The target was an immunoglobulin V-set domain-containing protein from Orectolobiformes.

Target sequence: MAAGTALILNHLLLLLWIDQLQALSSKTLLMTGVRGGGVTFPGGPKRNPDSIEWTFRRTAGGDSTNICNWYRNNAVDCTAAYGRRVRLHLNGSLTIQDLRIADSGWYHITIVYGWFDFYKKNIRLQIRGE

Starting antibody Fv, with each chain numbered sequentially: VH: QVQLQESGPGLVAPSQSLSITCTVSGFSVSKNAFNWVRQPPGKGLEWLGMISPDGRTLYNSALKSRLSISKDNSKSQVFLKMNSLHTDDTARYYCARDNIFYMDYWGQGTTLTVSS VL: DIVLTQSPASLSASVGETVTITCRASGNVFSRLAWYQQKQGKSPQLLVYYAKNLADGVPSRFSGSGSGTQYSLKINSLQPDDFGSYYCQHGSELYATFGGGTKLEIK

All structures and effects described here were computed by a predictive model rather than measured, and real binding may differ.

## Step 1: heavy-chain 56

Heavy-chain Arg56Gln, in CDR-H2, ranked worse than the starting design. Arginine had lain against Phe116 in a target loop, whereas the glutamine variant could not be placed reliably. Arginine's long, flat-ended side chain can cover an aromatic ring, but the uncertain structure left the cause open. The start remained the incumbent.

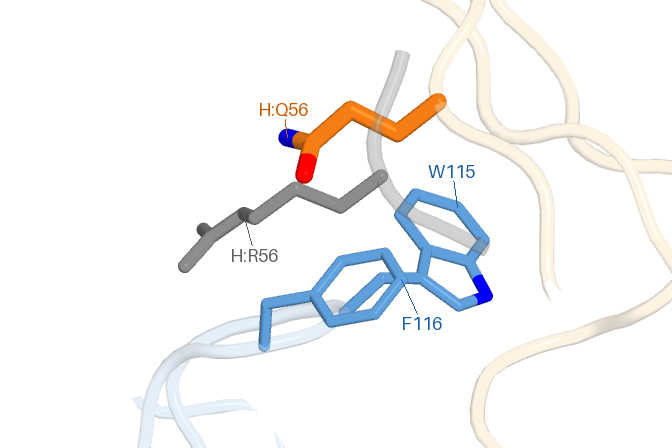
Heavy-chain Arg56Gln near target Trp115 and Phe116, with the old side chain gray, the new one orange and target residues blue. These views use one predicted model apiece and draw its polar contacts as dashes; some don't hold up in repeat predictions, and the text doesn't count them.

## Step 2: light-chain 28

Light-chain Asn28Gln, in CDR-L1, left the ranking about level. Asparagine had only grazed target Asn66, and the longer glutamine grazed target Ser64 instead. Trading one marginal polar contact for another apparently mattered little, and Asn28 stayed.

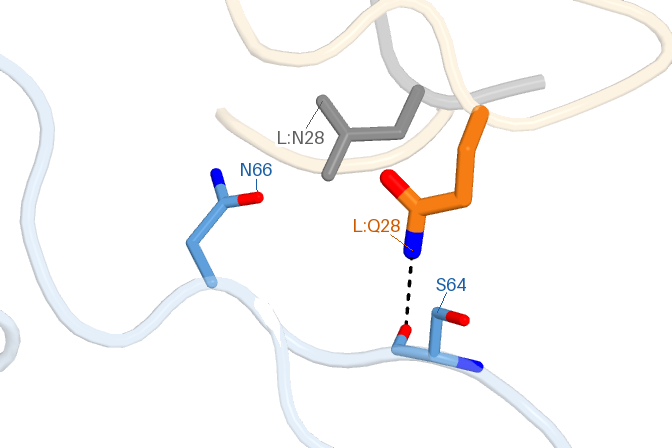
Light-chain Asn28Gln with target Ser64 and Asn66.

## Step 3: light-chain 31

Light-chain Ser31Asp, also in CDR-L1, was predicted to weaken binding. Serine had just brushed target Tyr71, and with aspartate the model settled on no dependable arrangement. A charge beside that ring may have been unfavorable. The substitution was dropped.

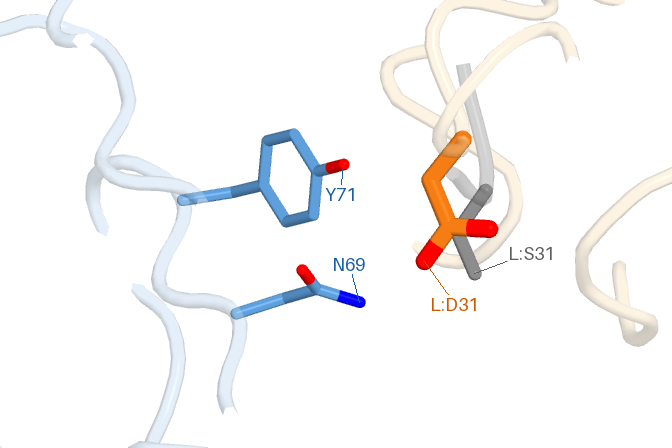
Light-chain Ser31Asp beside target Asn69 and Tyr71.

## Step 4: light-chain 92

With light-chain Ser92Lys, in CDR-L3, the design ranked better and became the incumbent. Neither residue touched the target consistently. Elsewhere, light-chain Asn28, Arg32 and Tyr50 gained hydrogen bonds to target Asn66, Ser51 and Asp50, respectively, while heavy-chain Phe101 left target Val112. The benefit was probably indirect, perhaps through the seating of neighboring loops.

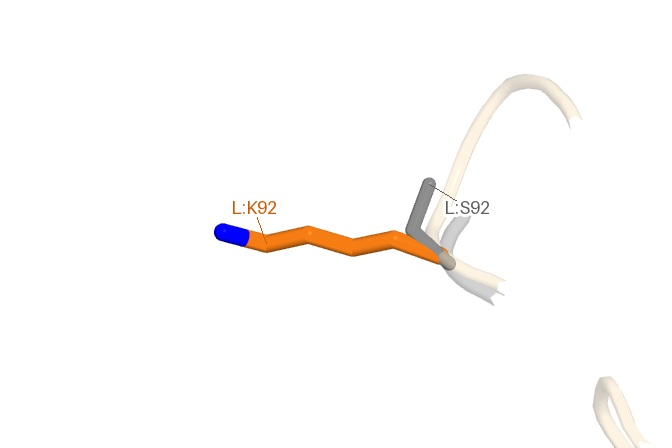
Light-chain Ser92Lys, with no target residue close enough to be drawn.

## Step 5: heavy-chain 101 and light-chain 30, 32 and 50

Heavy-chain Phe101Tyr, in CDR-H3, came with light-chain Phe30Asn and Arg32Leu in CDR-L1 and Tyr50Ile in CDR-L2. Expected affinity was essentially unchanged, and the incumbent stayed.

Heavy-chain position 101 moved from target Phe118 to Ser51 and Tyr71, hydrogen bonding to the serine. In the light chain, Phe30 had covered target Glu53 and Thr55, with a backbone hydrogen bond to Tyr71; Asn30 instead bonded to target Glu53 and, through a backbone hydrogen bond, to Asn69. Leu32 gave up all of arginine's contacts, including salt bridges to target Asp50 and Glu53. Ile50 still met target Tyr71 but could not hydrogen bond to Asp50. Light-chain Lys92 took over the pairing with target Glu53, which may have helped offset the losses.

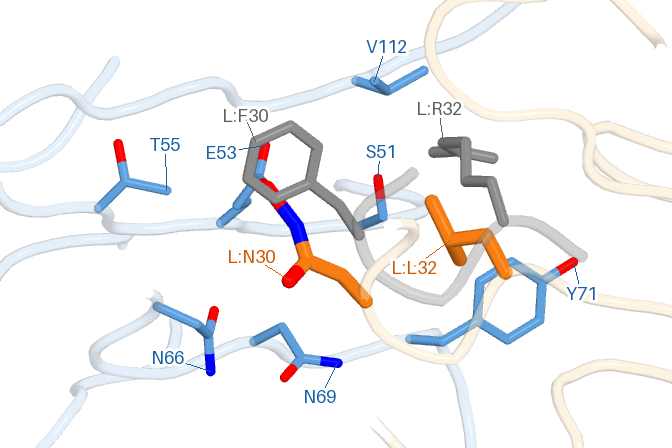
Light-chain Phe30Asn and Arg32Leu among target residues including Ser51, Glu53, Thr55, Asn69 and Tyr71.

## Step 6: heavy-chain 58

Heavy-chain Leu58Ala, in CDR-H2, was far inferior by the score and was not kept. Leucine had offered a nonpolar surface to target Phe116. The alanine variant's placement was too uncertain to show whether shortening that side chain had cost the contact or disturbed something else.

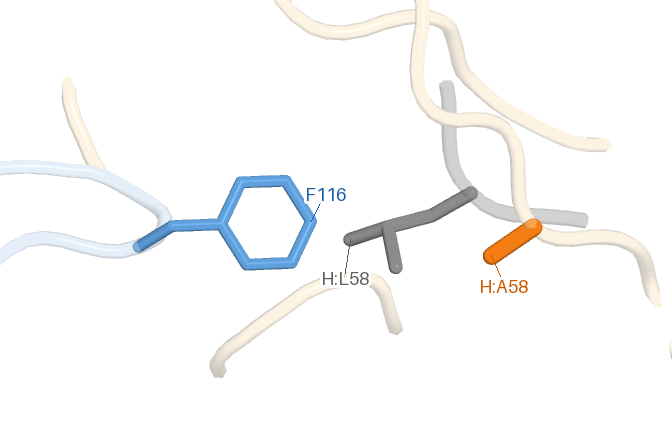
Heavy-chain Leu58Ala beside target Phe116.

## Step 7: heavy-chain 56

Heavy-chain Arg56Gln, now alongside light-chain Lys92, ranked about the same as the incumbent. Glutamine rested against target Phe116 as arginine had. Light-chain Leu94 also reached that ring, while light-chain Asn28 lost its bond to target Asn66. In this background, heavy-chain position 56 seemed not to need a positive charge. Arginine was nevertheless retained.

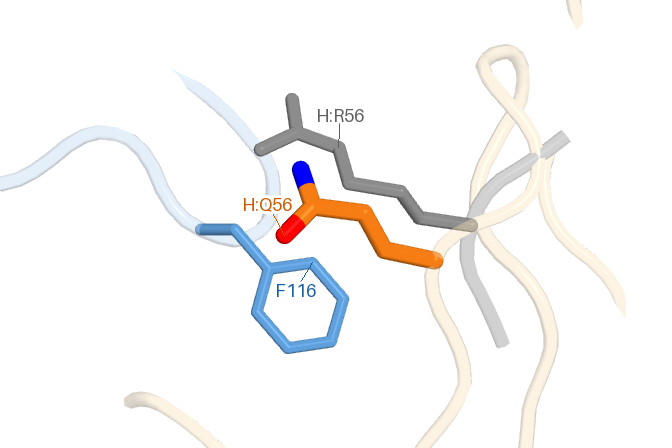
Heavy-chain Arg56Gln next to target Phe116.

## Step 8: heavy-chain 56 and light-chain 31, 92 and 94

Heavy-chain Arg56Gln was combined with light-chain Ser31Pro, Lys92Gly and Leu94Tyr. The set was predicted to strengthen binding, and all four entered the incumbent.

Heavy-chain Gln56 preserved the contact with target Phe116, which light-chain Tyr94 in CDR-L3 now joined, where leucine had made no lasting contact. Light-chain Pro31 extended serine's contact with target Tyr71 to Asn69, and Gly92, like lysine, stayed off the target. Heavy-chain Phe101 returned from target Phe118 to Val112, heavy-chain Met50 left target Phe116, and light-chain Arg32 lost its bond to target Ser51. Rings meeting aromatic target residues plausibly helped, but no single substitution could be credited.

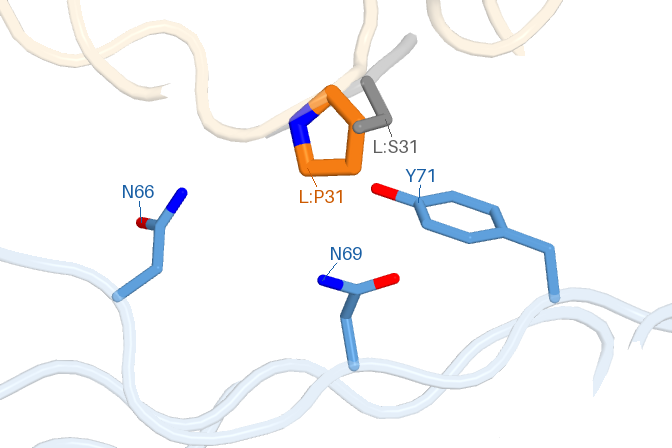
Light-chain Ser31Pro with target Asn66, Asn69 and Tyr71.

## Step 9: heavy-chain 58 and 99 and light-chain 28 and 53

Heavy-chain Leu58Trp and Asn99Leu, together with light-chain Asn28Val and Asn53Glu, ranked much worse and were discarded. No trustworthy complex emerged. Tryptophan added bulk where leucine had met target Phe116, while heavy-chain Asn99 in CDR-H3 had had no regular partner. The light-chain substitutions removed the amides that bonded to target Asn66 and Asn74. Crowding or lost hydrogen bonds could each have contributed.

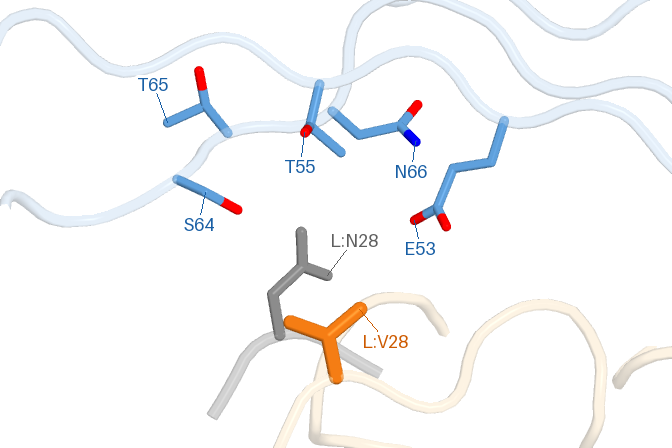
Light-chain Asn28Val near target Glu53, Thr55, Ser64, Thr65 and Asn66.

## Step 10: heavy-chain 52

Heavy-chain Ser52Thr, in CDR-H2, was expected to reduce affinity, so serine stayed. Serine had touched target Phe116; threonine reached Trp115 as well, while light-chain Asn28 lost its bond to target Asn66. The added methyl group may have crowded the aromatic loop, although the contacts alone did not explain the decline.

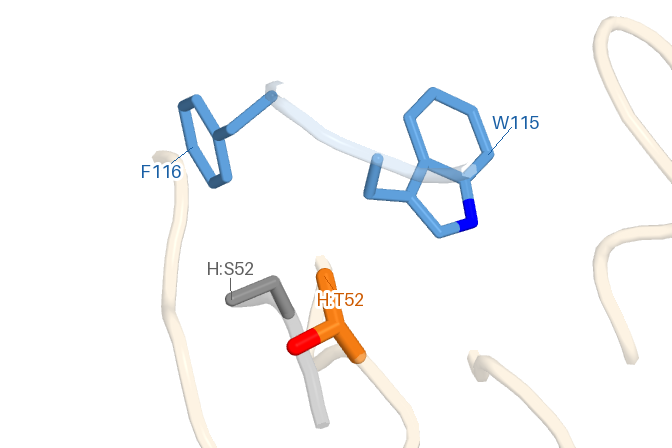
Heavy-chain Ser52Thr beside target Trp115 and Phe116.

## Step 11: light-chain 50

Light-chain Tyr50Glu was predicted to weaken binding sharply and was rejected. Tyrosine had leaned against target Tyr71, and the glutamate variant had no well-defined position on the target. Since isoleucine had kept that contact within the step 5 set, the site probably favored a nonpolar surface over a carboxylate.

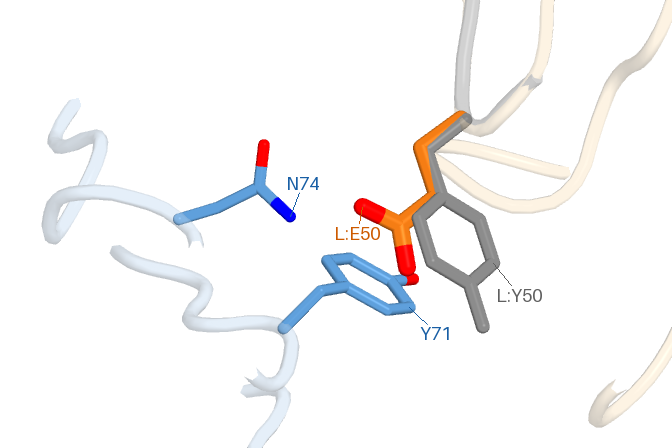
Light-chain Tyr50Glu, laid onto the earlier design's pose, with target Tyr71 and Asn74.

## Step 12: heavy-chain 33 and 99 and light-chain 31 and 53

Heavy-chain Ala33Gly and Asn99Gly were tried with light-chain Pro31Lys and Asn53Ser. The result ranked far below the incumbent and was set aside, with its binding geometry unresolved. Heavy-chain Ala33 in CDR-H1 had touched target Trp115, whereas Asn99 had no stable contact. Light-chain Pro31 had met target Asn69 and Tyr71, and Asn53 in CDR-L2 had bonded to target Asn74. Adding glycines and removing proline may also have loosened the loops, but the effects could not be separated.

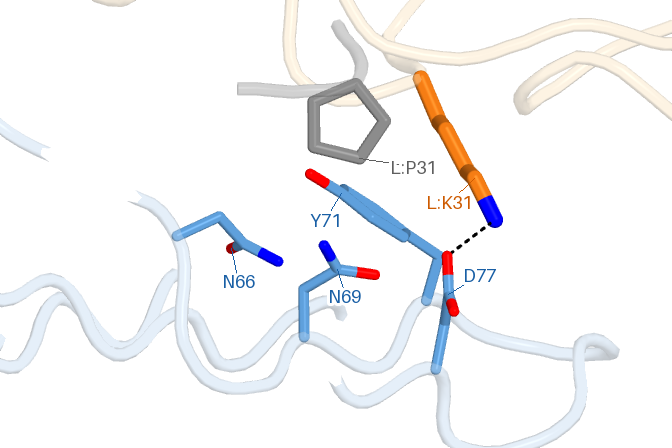
Light-chain Pro31Lys near target Asn66, Asn69, Tyr71 and Asp77.

## Step 13: heavy-chain 58

Heavy-chain Leu58Ala, applied to the step 8 design, ranked far better and became the incumbent. Alanine still touched target Phe116, as leucine had, and heavy-chain Met50 regained contact with that ring. This reversed step 6. With heavy-chain Gln56 and light-chain Tyr94 now around Phe116, a smaller side chain may have let the ring settle more snugly, though the responsible background change was not isolated.

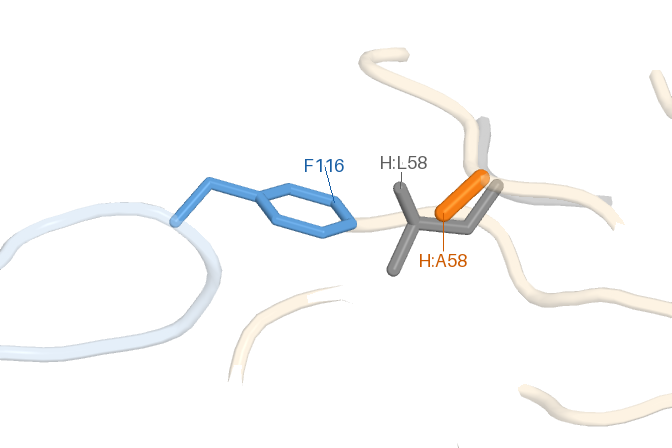
Heavy-chain Leu58Ala next to target Phe116.

## Step 14: light-chain 31

On its own, light-chain Pro31Lys was inferior by the score. Lysine formed a salt bridge with target Asp77 but abandoned proline's contacts with Asn69 and Tyr71, although light-chain Arg32 now reached the latter. An exposed ion pair apparently did not repay the loss of proline's close fit and rigidity. Proline was kept.

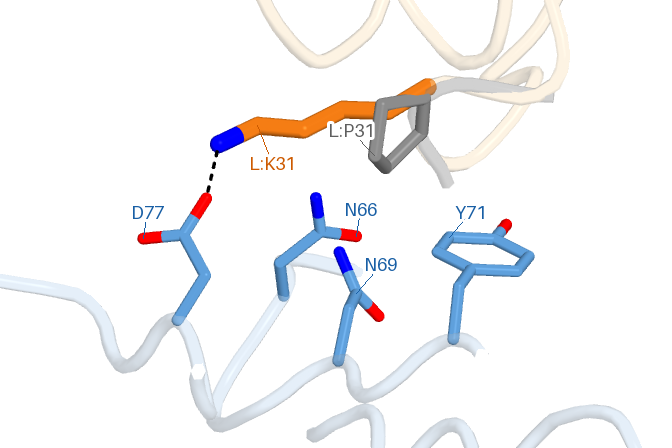
Light-chain Pro31Lys with target Asn66, Asn69, Tyr71 and Asp77.

## Step 15: heavy-chain 33, 56 and 99 and light-chain 94

Heavy-chain Ala33Gly, Gln56Lys and Asn99Thr, plus light-chain Tyr94Asp, lowered the expected affinity and were not carried forward. In the heavy chain, Gly33 only skimmed target Trp115, which Ser52 now reached; Lys56 maintained the contact with target Phe116; and position 99 remained uninvolved. Light-chain Tyr94 had spanned target Phe116 and Phe118, but aspartate met only Phe116. Thinner coverage of these rings was a plausible shared cause.

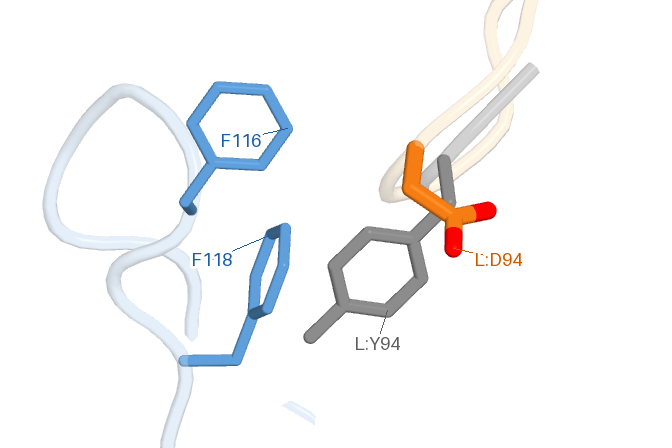
Light-chain Tyr94Asp beside target Phe116 and Phe118.

## Step 16: heavy-chain 101

Heavy-chain Phe101His ranked much worse, leaving the incumbent in place. The antibody shifted, and histidine met target Phe118 where phenylalanine had met Val112. Light-chain Phe30 gained target Asn69, but light-chain Asn28, Arg32 and Tyr94 lost target Asn66, Glu53 and Phe118, respectively. Tyrosine had been tolerated here within the step 5 set, so histidine's smaller, more polar ring may have filled the site poorly.

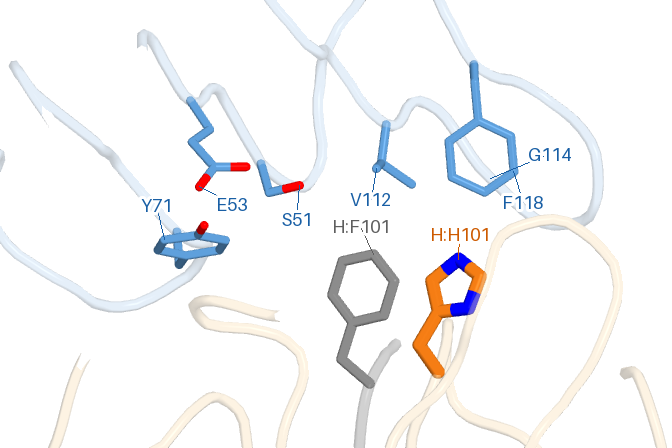
Heavy-chain Phe101His among target residues including Tyr71, Val112, Gly114 and Phe118.

## Step 17: light-chain 32

Light-chain Arg32Tyr was expected to reduce affinity greatly and was not adopted. The salt bridge to target Glu53 gave way to a hydrogen bond with Ser51 and contact with Val112. The complex rearranged: heavy-chain Phe101 gained target Phe118, while light-chain Asn28, Lys52 and Asn53 lost target Asn66, Asp77 and Asn74, respectively. The ion pair had probably helped position the light chain. When step 5 removed this arginine without penalty, other residues had engaged target Glu53.

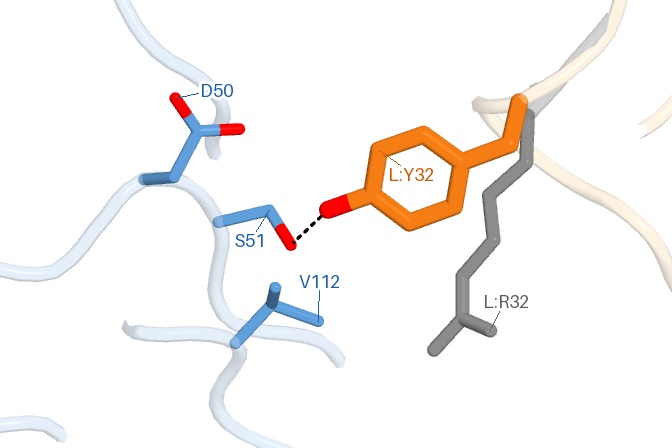
Light-chain Arg32Tyr, with the old binder laid onto the new pose, near target Asp50, Ser51 and Val112.

## The resulting design

The step 13 design was the best overall, ranking far above the start with a confidently predicted interface. It carried heavy-chain Arg56Gln and Leu58Ala and light-chain Ser31Pro, Ser92Gly and Leu94Tyr.

Final sequence: VH: QVQLQESGPGLVAPSQSLSITCTVSGFSVSKNAFNWVRQPPGKGLEWLGMISPDGQTAYNSALKSRLSISKDNSKSQVFLKMNSLHTDDTARYYCARDNIFYMDYWGQGTTLTVSS VL: DIVLTQSPASLSASVGETVTITCRASGNVFPRLAWYQQKQGKSPQLLVYYAKNLADGVPSRFSGSGSGTQYSLKINSLQPDDFGSYYCQHGGEYYATFGGGTKLEIK

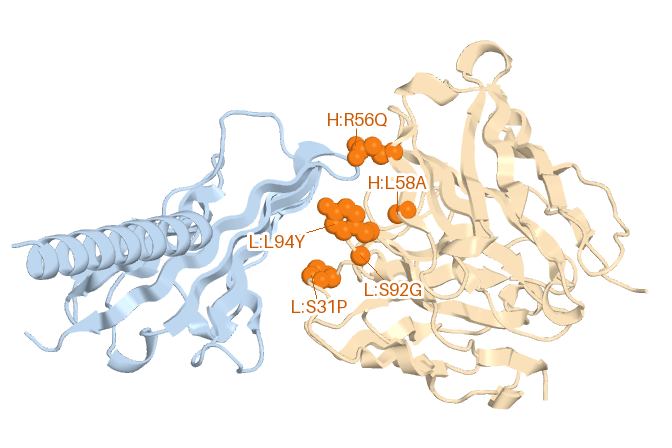
The whole final complex, with the target pale blue, the binder pale orange and side chains that differ from the start as orange spheres.

## What the target wanted

The predictions favored close, uncrowded coverage of the target's Trp115–Phe116 loop. Heavy-chain Ala33, Met50, Pro53 and Ile100 surrounded Trp115, and Asp98 hydrogen bonded to it. Phe116 was met by heavy-chain Met50, Gln56 and the small Ser52 and Ala58, along with light-chain Tyr94, whose ring also reached target Phe118. Alanine at heavy-chain 58 was favored only in the later background, so that position needs judging with its neighbors.

Along the target's strands, the predictions favored a large aromatic residue at heavy-chain 101 near Val112, and nonpolar surfaces at light-chain 31 and 50 against Tyr71. Light-chain Phe30 covered target Glu53 and Thr55, and Glu53 appeared to need a charged partner, best established for light-chain Arg32. Light-chain Lys52 and Glu93 paired with target Asp77 and Lys120, and light-chain Asn28 and Asn53 bonded to target Asn66 and Asn74, though none of these was shown to be essential.

The predictions disfavored charges at light-chain 31, glutamate at light-chain 50, tyrosine at light-chain 32, threonine at heavy-chain 52 and histidine at heavy-chain 101.